Substitutions in a nanobody against an AraC effector-binding domain

The starting design is a 119-residue nanobody modelled with its CDR3 lying across helices and strands of the target, an AraC effector-binding domain-containing protein from the Terrabacteria group. All structures and binding effects described here are computed, and none is measured. Numbering runs sequentially along each chain.

Target: MQKPEILLLDDIQLVGREYRTTLDNDQYFQDIPRFYNDFGANEHYLHIPNRAKPDLAYGVACHFADDESFSFLIGEEVSSVDPEPVEGLVPFVVPGGKYAMFKVGPLDEAQDVRRYIYGTWLPHSHYERREGPDFEVTDVCHNYFSSGVHVIIYIPLQ

Starting design: QVQLVESGGGLVQAGGSLRLSCAASGIINSIIVMGWYRQAPGKERELVAGIFTDDGETYYADSVKGRFTISRDNAKNTVYLQMNSLKPEDTAVYYCAALLGYYGPRQYWGQGTQVTVSS

Computed backbone of the complex, before any changes:
């Protein structure tokens, strides 16, 4: 696994569809791919107003509850949030701050990269995870990332 | 919520051994790693050892490799740290930790148990 880059990010304003899942019995492993398929196949991204970077999809783990349920929000960055709601879409701000950035290549499985991040890299680093959302960014049409990079995973750091 | 309870700390002479235990309770199905950290006075908390709950793969800080062994009792959701060939430098409060999930993981900590190694 490559070492991450450490970055300072500004707030990122998203609009997307919020899906609900759980850590219990690793249900989220099955659910999250289904959420992406729903978002893409049903073209929910087309209803996002003011898309700043079309086809750059964010997946954000957020709104964790005490029973270990949580939301996975799939959306895109917007240049502004319209005051009128769009059915099924919600705004979300990814907080600015320090992040570790992990590039996922075409030969990597995102689950294996996350196992490395949390089981190996983070424990051996001098960093602690900051409260806030993990997120991942998918370059759906290969318009933004370098050749061979499909997904980037961002982990909030103190 | 996960609760972690450590035991087994104490005073031991250099070269001696101790075995720490950590029992996990609560919503434990989602634990992906259990492990041990330690913090000496005036120092930052540091990794000691970890064990993955799915396949039992282990990892260790360089300072303890060959001397410490982490293991897990699958039936009891308990992890152990066998500490051999103890050195005064191992003196610290040892904390059990549990990491839940691969997305936005929740980290839980025990209260800590003191290990003191006399010269």
């Amino acid at each position: 696994m490559q070492k991450p880059e450490i970055l300072l990010l500004d707030d990122i304003q998203l609009v997307g569809r919020e899906y609900r899942t759980t850590l219990d019995n690793d249900q989220y492993f099955q659910d999250i791919p289904r959420f992406y398929n729903d978002f893409g196949a049903n073209e929910h991204y087309l209803h996002i107003p003011n898309r700043a970077k079309p086809d750059l999809a964010y997946g954000v783990a957020c709104h964790f509850a005490d029973d270990e349920s949580f939301s996975f929000l799939i959306g895109e960055e917007v240049s502004s949030v319209d005051p009128e709601p769009v059915e099924g879409l919600v705004p979300f701000v990814v907080p600015g701050g320090k992040y570790a950035m992990f590039k996922v290549g075409p030969l990597d499985e995102a689950q294996d990269v996350r196992r490395y991040i949390y089981g190996t890299w983070l424990p051996h680093s001098h960093y602690e995870r900051r409260e806030g959302p993990d997120f991942e960014v998918t370059d759906v049409c290969h318009n933004y990332f370098s050749s061979g990079v499909h997904v980037i995973i961002y982990i909030p750091l103190q | 919520q996960v609760q972690l309870v450590e035991s087994g700390g104490g005073l031991v002479q250099a070269g001696g051994s101790l075995r720490l235990s950590c029992a996990a309770s609560g919503i434990i199905n989602s634990i992906i790693v259990m492990g041990w950290y330690r913090q000496a006075p005036g120092k930052e908390r540091e990794l000691v050892a970890g064990i993955f709950t799915d396949d039992g793969e282990t990892y260790y800080a360089d300072s303890v490799k060959g001397r410490f062994t982490i293991s897990r009792d699958n039936a009891k959701n308990t992890v152990y740290l066998q500490m051999n060939s103890l050195k005064p430098e191992d003196t610290a409060v040892y904390y059990c930790a549990a990491l839940l999930g691969y997305y936005g993981p929740r980290q839980y900590w025990g209260q800590g148990t003191q290990v003191t190694v006399s010269s």

In CDR3, Tyr103 sits among target Tyr28, Ile32, Phe70, Phe72 and Arg114, while Tyr102 and Gly104 make backbone hydrogen bonds to the target. CDR2 meets the target helix bearing Arg115 and Gly119, where binder Asp54, Asp55 and Glu57 form salt bridges with the arginine. CDR1 and the end of CDR3 reach the acidic target loop around Glu68. Each step modifies the running best and is compared with it.

Step 1. Tyr59Phe in CDR2 with Tyr103Ser in CDR3 is computed to be unfavorable. Tyr59 hydrogen-bonds to the backbone of target Gly119, which a phenylalanine side chain cannot do, and serine is too small to fill the hydrophobic site of Tyr103. Either loss could matter, but the variant has no reliable pose to inspect.

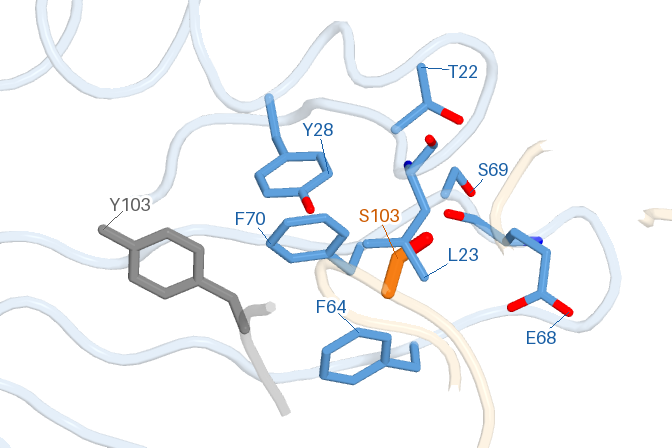
Tyr103Ser overlaid on the earlier pose near target Leu23, Tyr28, Phe64 and Phe70, with the old side chain gray, the new one orange and target residues blue. In every panel, a dashed line is a polar contact in that particular model; the text follows the consensus of the predictions, so the two can differ.

Step 2. Asp55Trp in CDR2 and Leu99Tyr in CDR3 are together computed to be unfavorable. The first removes a charge paired with target Arg115, and the second puts a larger ring where leucine rests on target Tyr118. The variant's placement is uncertain, and the two effects cannot be separated.

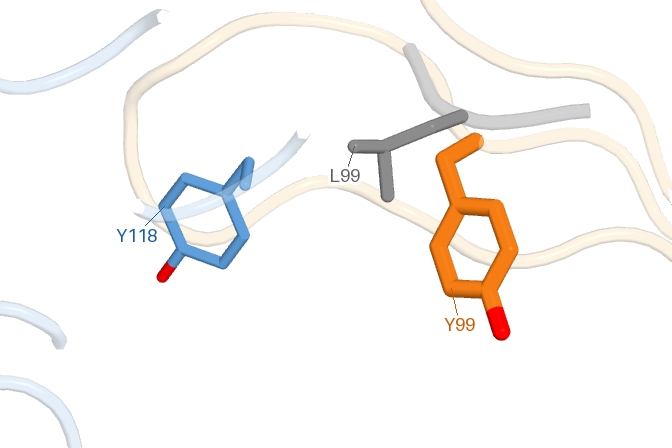
Leu99Tyr beside target Tyr118.

Step 3. Phe52Gln in CDR2 is computed to be favorable and gives a new running best. Phenylalanine lies against target Arg115 and Gly119, whereas glutamine keeps the Gly119 contact and hydrogen-bonds to its backbone. The design improves although binder Asp55 and Glu57 lose their salt bridges to Arg115, which suggests that this helix surface rewards a hydrogen-bonding side chain.

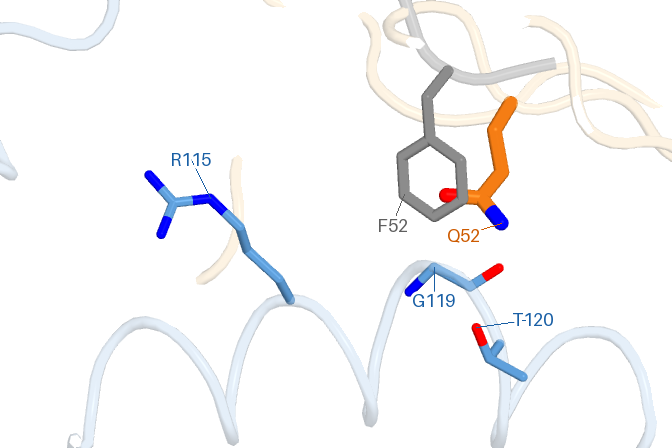
Phe52Gln with target Arg115, Gly119 and Thr120.

Step 4. For Tyr103Pro, the computed effect is strongly unfavorable. The tyrosine nestles among target Tyr28, Phe29, Ile32, Phe70, Phe72 and Arg114, and no dependable pose emerges without it. Proline probably leaves this pocket largely empty while also constraining the CDR3 backbone.

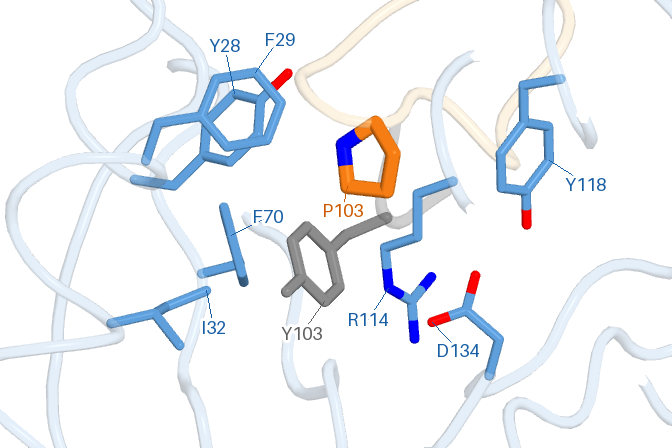
Tyr103Pro overlaid on the earlier pose among target Tyr28, Phe29, Ile32, Phe70 and Arg114.

Step 5. Tyr103Phe combined with Pro105Arg, both in CDR3, is computed to be strongly unfavorable. Phenylalanine retains the pocket-filling ring but lacks the hydroxyl. Pro105 only grazes target Arg129, and replacing it may loosen the loop or bring like charges together. With the pose unresolved, neither substitution can be singled out.

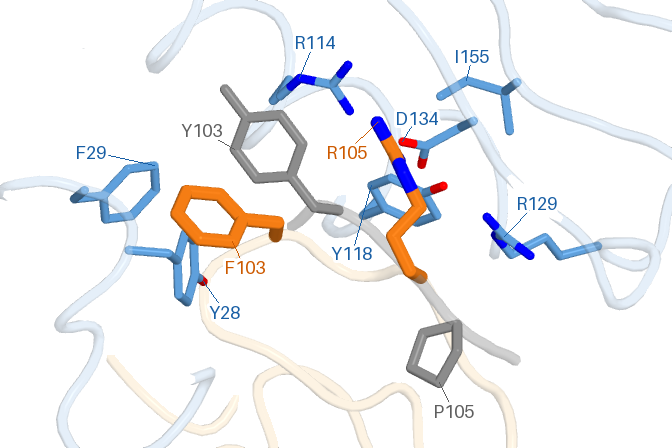
Tyr103Phe and Pro105Arg overlaid on the earlier pose near target Tyr28, Arg114, Tyr118 and Arg129.

Step 6. Arg106His in CDR3 is computed to be strongly unfavorable. Arg106 has no persistent target contact in the running best, and the variant cannot be placed reliably, so contacts do not explain the result. The arginine does pair with target Glu68 in the starting design, hinting that its reach and charge matter.

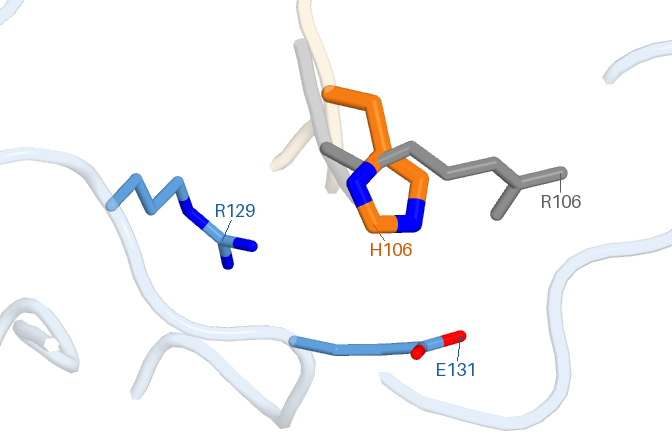
Arg106His near target Arg129 and Glu131.

Step 7. The CDR3 pair Gly101Ala and Arg106Gln is computed to be unfavorable. Gly101 only brushes target Leu23 and Tyr28, and the variant's binding mode is unclear. An added methyl group could restrict the loop, or the loss of positive charge at 106 could again be costly.

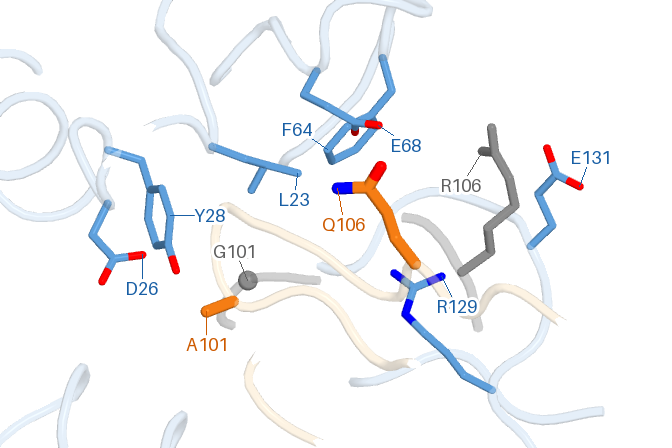
Gly101Ala and Arg106Gln overlaid on the earlier pose near target Leu23, Tyr28, Glu68 and Arg129.

Step 8. Ile27Gln in CDR1 with Leu99Lys in CDR3 is computed to be favorable, and both enter the running best. Ile27 rests on target Asp67 and Glu68; glutamine stays against Glu68 and hydrogen-bonds to the Asp67 backbone. Lys99 lies against target Tyr118, which leucine by now scarcely reaches, perhaps because a long, flexible chain can settle along the ring. Binder Gly104 also gains a backbone hydrogen bond to target Arg129, while Asn29 loses a hydrogen bond to target Asp24. Neither substitution can be credited alone.

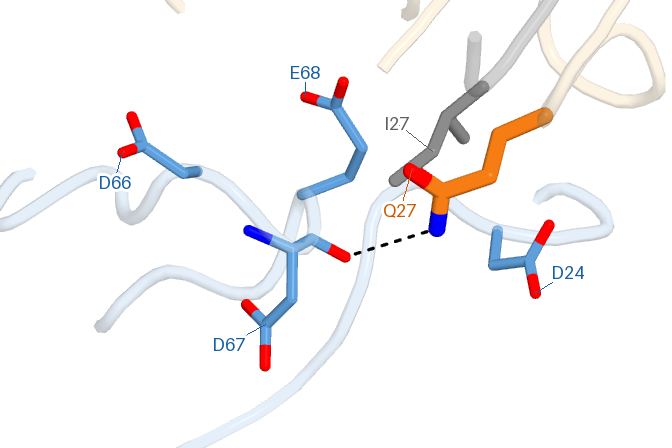
Ile27Gln with target Asp24, Asp66, Asp67 and Glu68.

Step 9. Together, Tyr102Pro and Tyr108Asn in CDR3 are computed to be strongly unfavorable. Tyr102 makes backbone hydrogen bonds to target Tyr28 and Arg114 and also contacts Phe29, Arg115 and Tyr118. Proline lacks both the aromatic ring and a backbone NH, while asparagine may be too short to keep the hydrogen bond from Tyr108 to target Glu68. No trustworthy pose is available to check either idea.

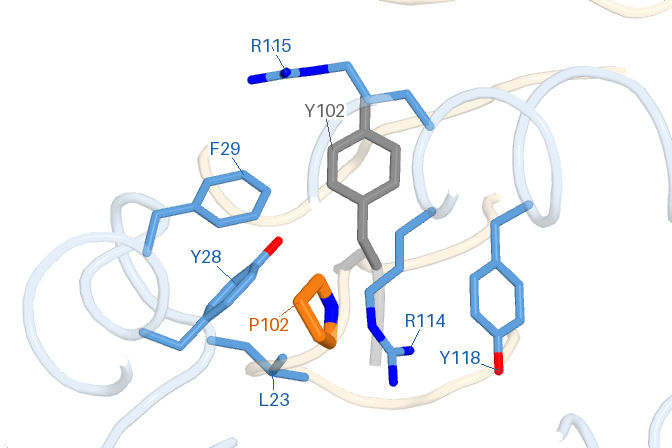
Tyr102Pro overlaid on the earlier pose near target Tyr28, Phe29, Arg114 and Arg115.

Step 10. Gln27Ile with Gln52Tyr is computed to be strongly favorable, and this variant becomes the running best. The restored isoleucine gives up the bond to target Asp67 and contacts Asp24 and Glu68. Gln52 hydrogen-bonds to target Thr120 and the Gly119 backbone; tyrosine keeps the Thr120 bond, bonds to the backbones of Arg115 and Thr120, and lies against Arg115 and Gly119. It plausibly combines the packing of phenylalanine with the polarity of glutamine, although its share of the gain is not isolated.

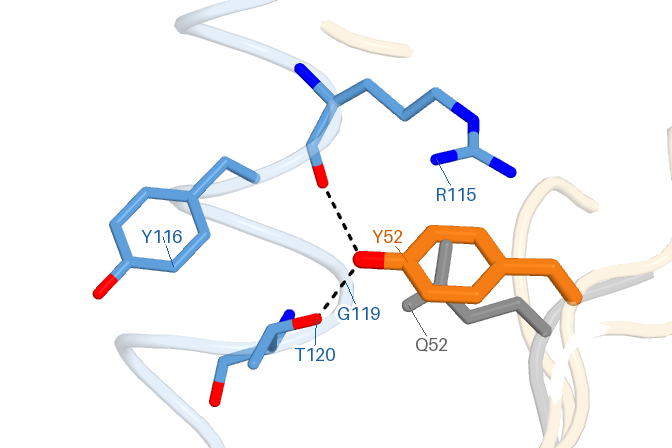
Gln52Tyr with target Arg115, Tyr116, Gly119 and Thr120.

Step 11. Val33Thr in CDR1 with Tyr52Phe in CDR2 is computed to be unfavorable. Valine sits against target Gly119, whereas the more polar threonine merely skims Tyr118. Phe52 keeps its contacts with target Arg115 and Gly119 but makes none of the tyrosine's hydrogen bonds. This fits a role for the hydroxyl, though poorer packing at 33 may contribute.

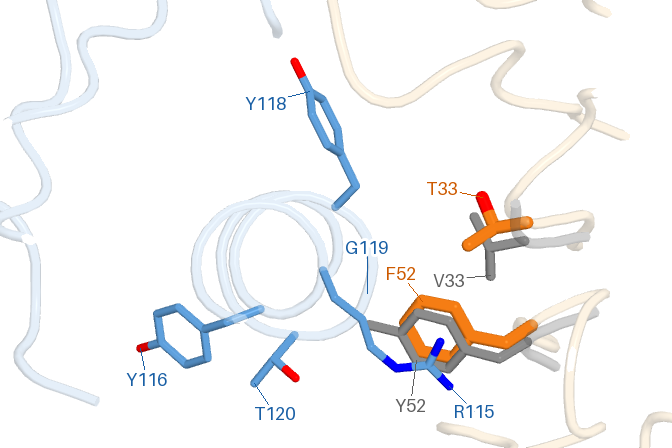
Val33Thr and Tyr52Phe with target Arg115, Tyr118, Gly119 and Thr120.

Step 12. When Tyr52Phe accompanies Gly104Ser in CDR3, the pair is computed to be strongly unfavorable. Position 52 again loses its hydrogen bonds. Gly104 bonds through its backbone to target Arg129 and Asp134; serine drops the Arg129 bond but adds contacts with Ala61, Phe64 and Asp134. Binder Ser30 meanwhile loses its bonds to the backbones of target Asn25 and Asp26, so the extra contacts may come at the cost of a shifted fit.

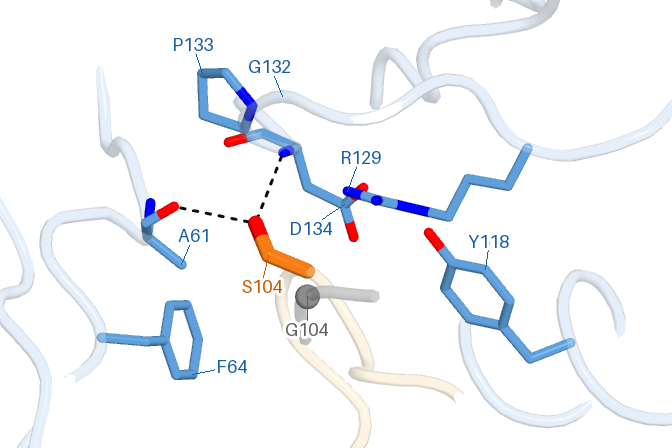
Gly104Ser with target Ala61, Phe64, Arg129 and Asp134.

Step 13. Gly104Gln alone is computed to be strongly unfavorable. The glycine lies close against target Arg129 and Asp134, and the glutamine variant finds no convincing pose. The likely reason is that a side chain crowds this spot or disfavors a backbone shape open to glycine.

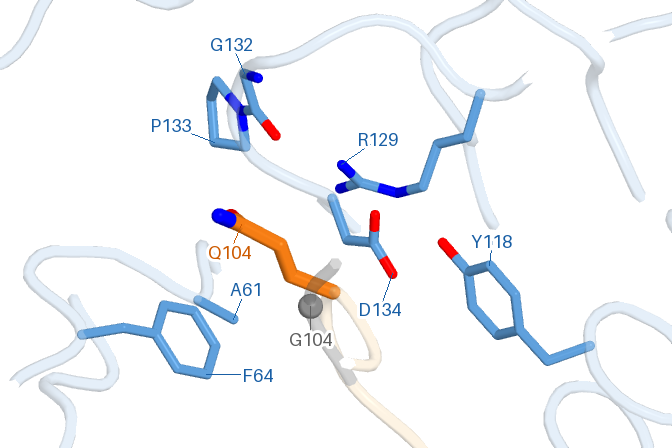
Gly104Gln with target Ala61, Phe64, Arg129 and Asp134.

Step 14. The computed effect of Val33Tyr with Tyr103Trp is unfavorable. Tyr33 keeps the contact with target Gly119 and extends to Pro123. Trp103 stays in the pocket, losing target Phe70 and reaching Asp134, Phe135 and Glu136, while binder Tyr102 loses its backbone bond to target Arg114. The larger rings touch more of the target but may displace CDR3.

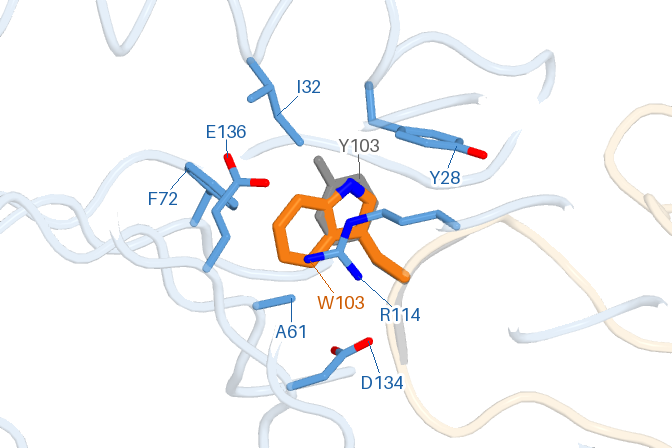
Tyr103Trp among target Tyr28, Ile32, Phe72, Arg114, Asp134 and Glu136.

Step 15. Tyr52Gln together with Gly104Asp is computed to be strongly unfavorable. Glutamine gives up the ring that lies on target Arg115, and aspartate puts a side chain and a like charge next to target Asp134. The pose is uncertain, but earlier designs accommodate Gln52, making position 104 the likelier main cause.

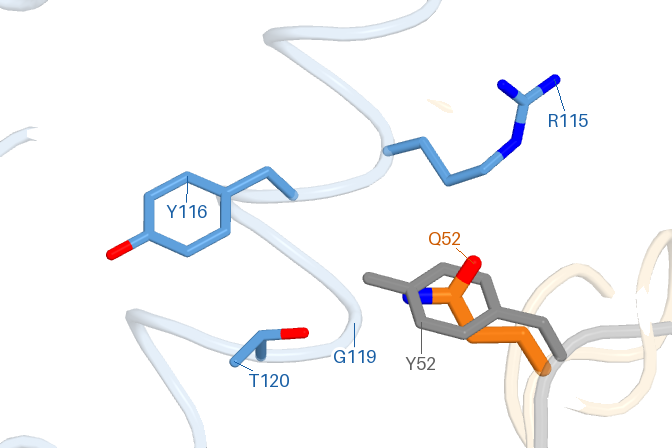
Tyr52Gln with target Arg115, Tyr116, Gly119 and Thr120.

Step 16. Leu100Ile and Tyr108His, both in CDR3, are jointly computed to be strongly unfavorable. Leucine spans target Leu23 and Glu68, whereas isoleucine touches only Leu23. The shorter histidine hardly reaches Glu68, to which Tyr108 hydrogen-bonds, and binder Gln1 loses its bond to that residue too. The common thread appears to be a looser hold on Glu68.

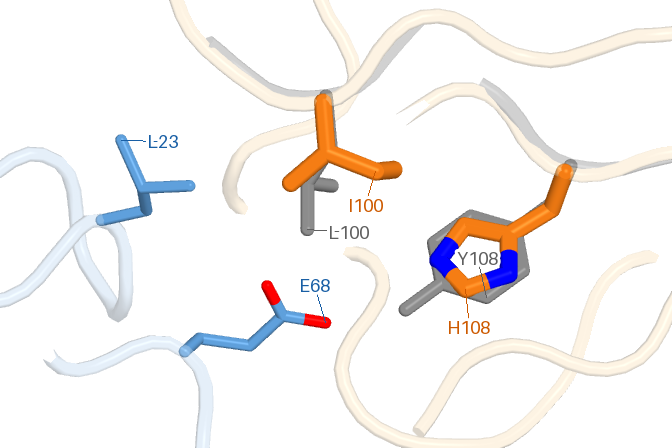
Leu100Ile and Tyr108His with target Leu23 and Glu68.

The best design overall comes from step 10 and differs from the start by Phe52Tyr and Leu99Lys. Its interface is modelled with confidence, and its predicted binding is much more favorable than the starting design's.

Final design: QVQLVESGGGLVQAGGSLRLSCAASGIINSIIVMGWYRQAPGKERELVAGIYTDDGETYYADSVKGRFTISRDNAKNTVYLQMNSLKPEDTAVYYCAAKLGYYGPRQYWGQGTQVTVSS

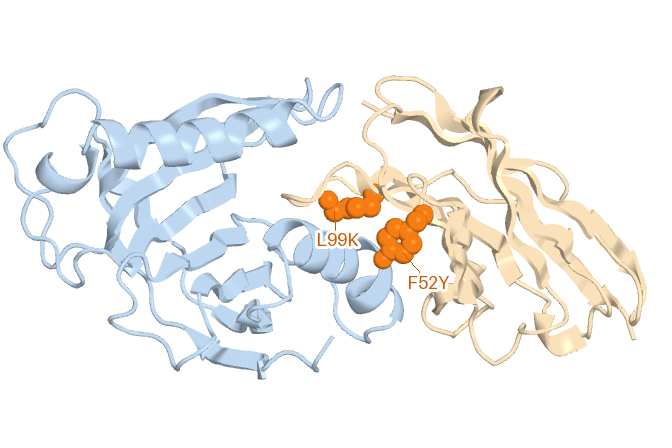
The final complex, with the target pale blue, the binder pale orange and side chains that differ from the start as orange spheres.

Against this target, the predictions favor a CDR3 with Tyr103 in the pocket around target Tyr28, Ile32, Phe70 and Phe72, Tyr102 against target Arg114, and glycine at 104 beside target Arg129 and Asp134. On the target helix carrying Arg115 and Thr120, they favor a side chain at binder position 52 that both packs and hydrogen-bonds, with tyrosine the best tried. The preferred design also has acidic CDR2 residues around target Arg115, Val33 and Tyr59 on target Gly119, and Lys99 on target Tyr118. Leu100, Arg106 and Tyr108 hold target Glu68 through packing, charge and a hydrogen bond, respectively.

The clearest changes to avoid, each computed to be unfavorable alone, are proline at 103, glutamine at 104 and histidine at 106. Paired substitutions also argue, less directly, against any other side chain at 104, proline at 102, resizing the ring at 103, removing the hydroxyl at 52 and shortening residue 108.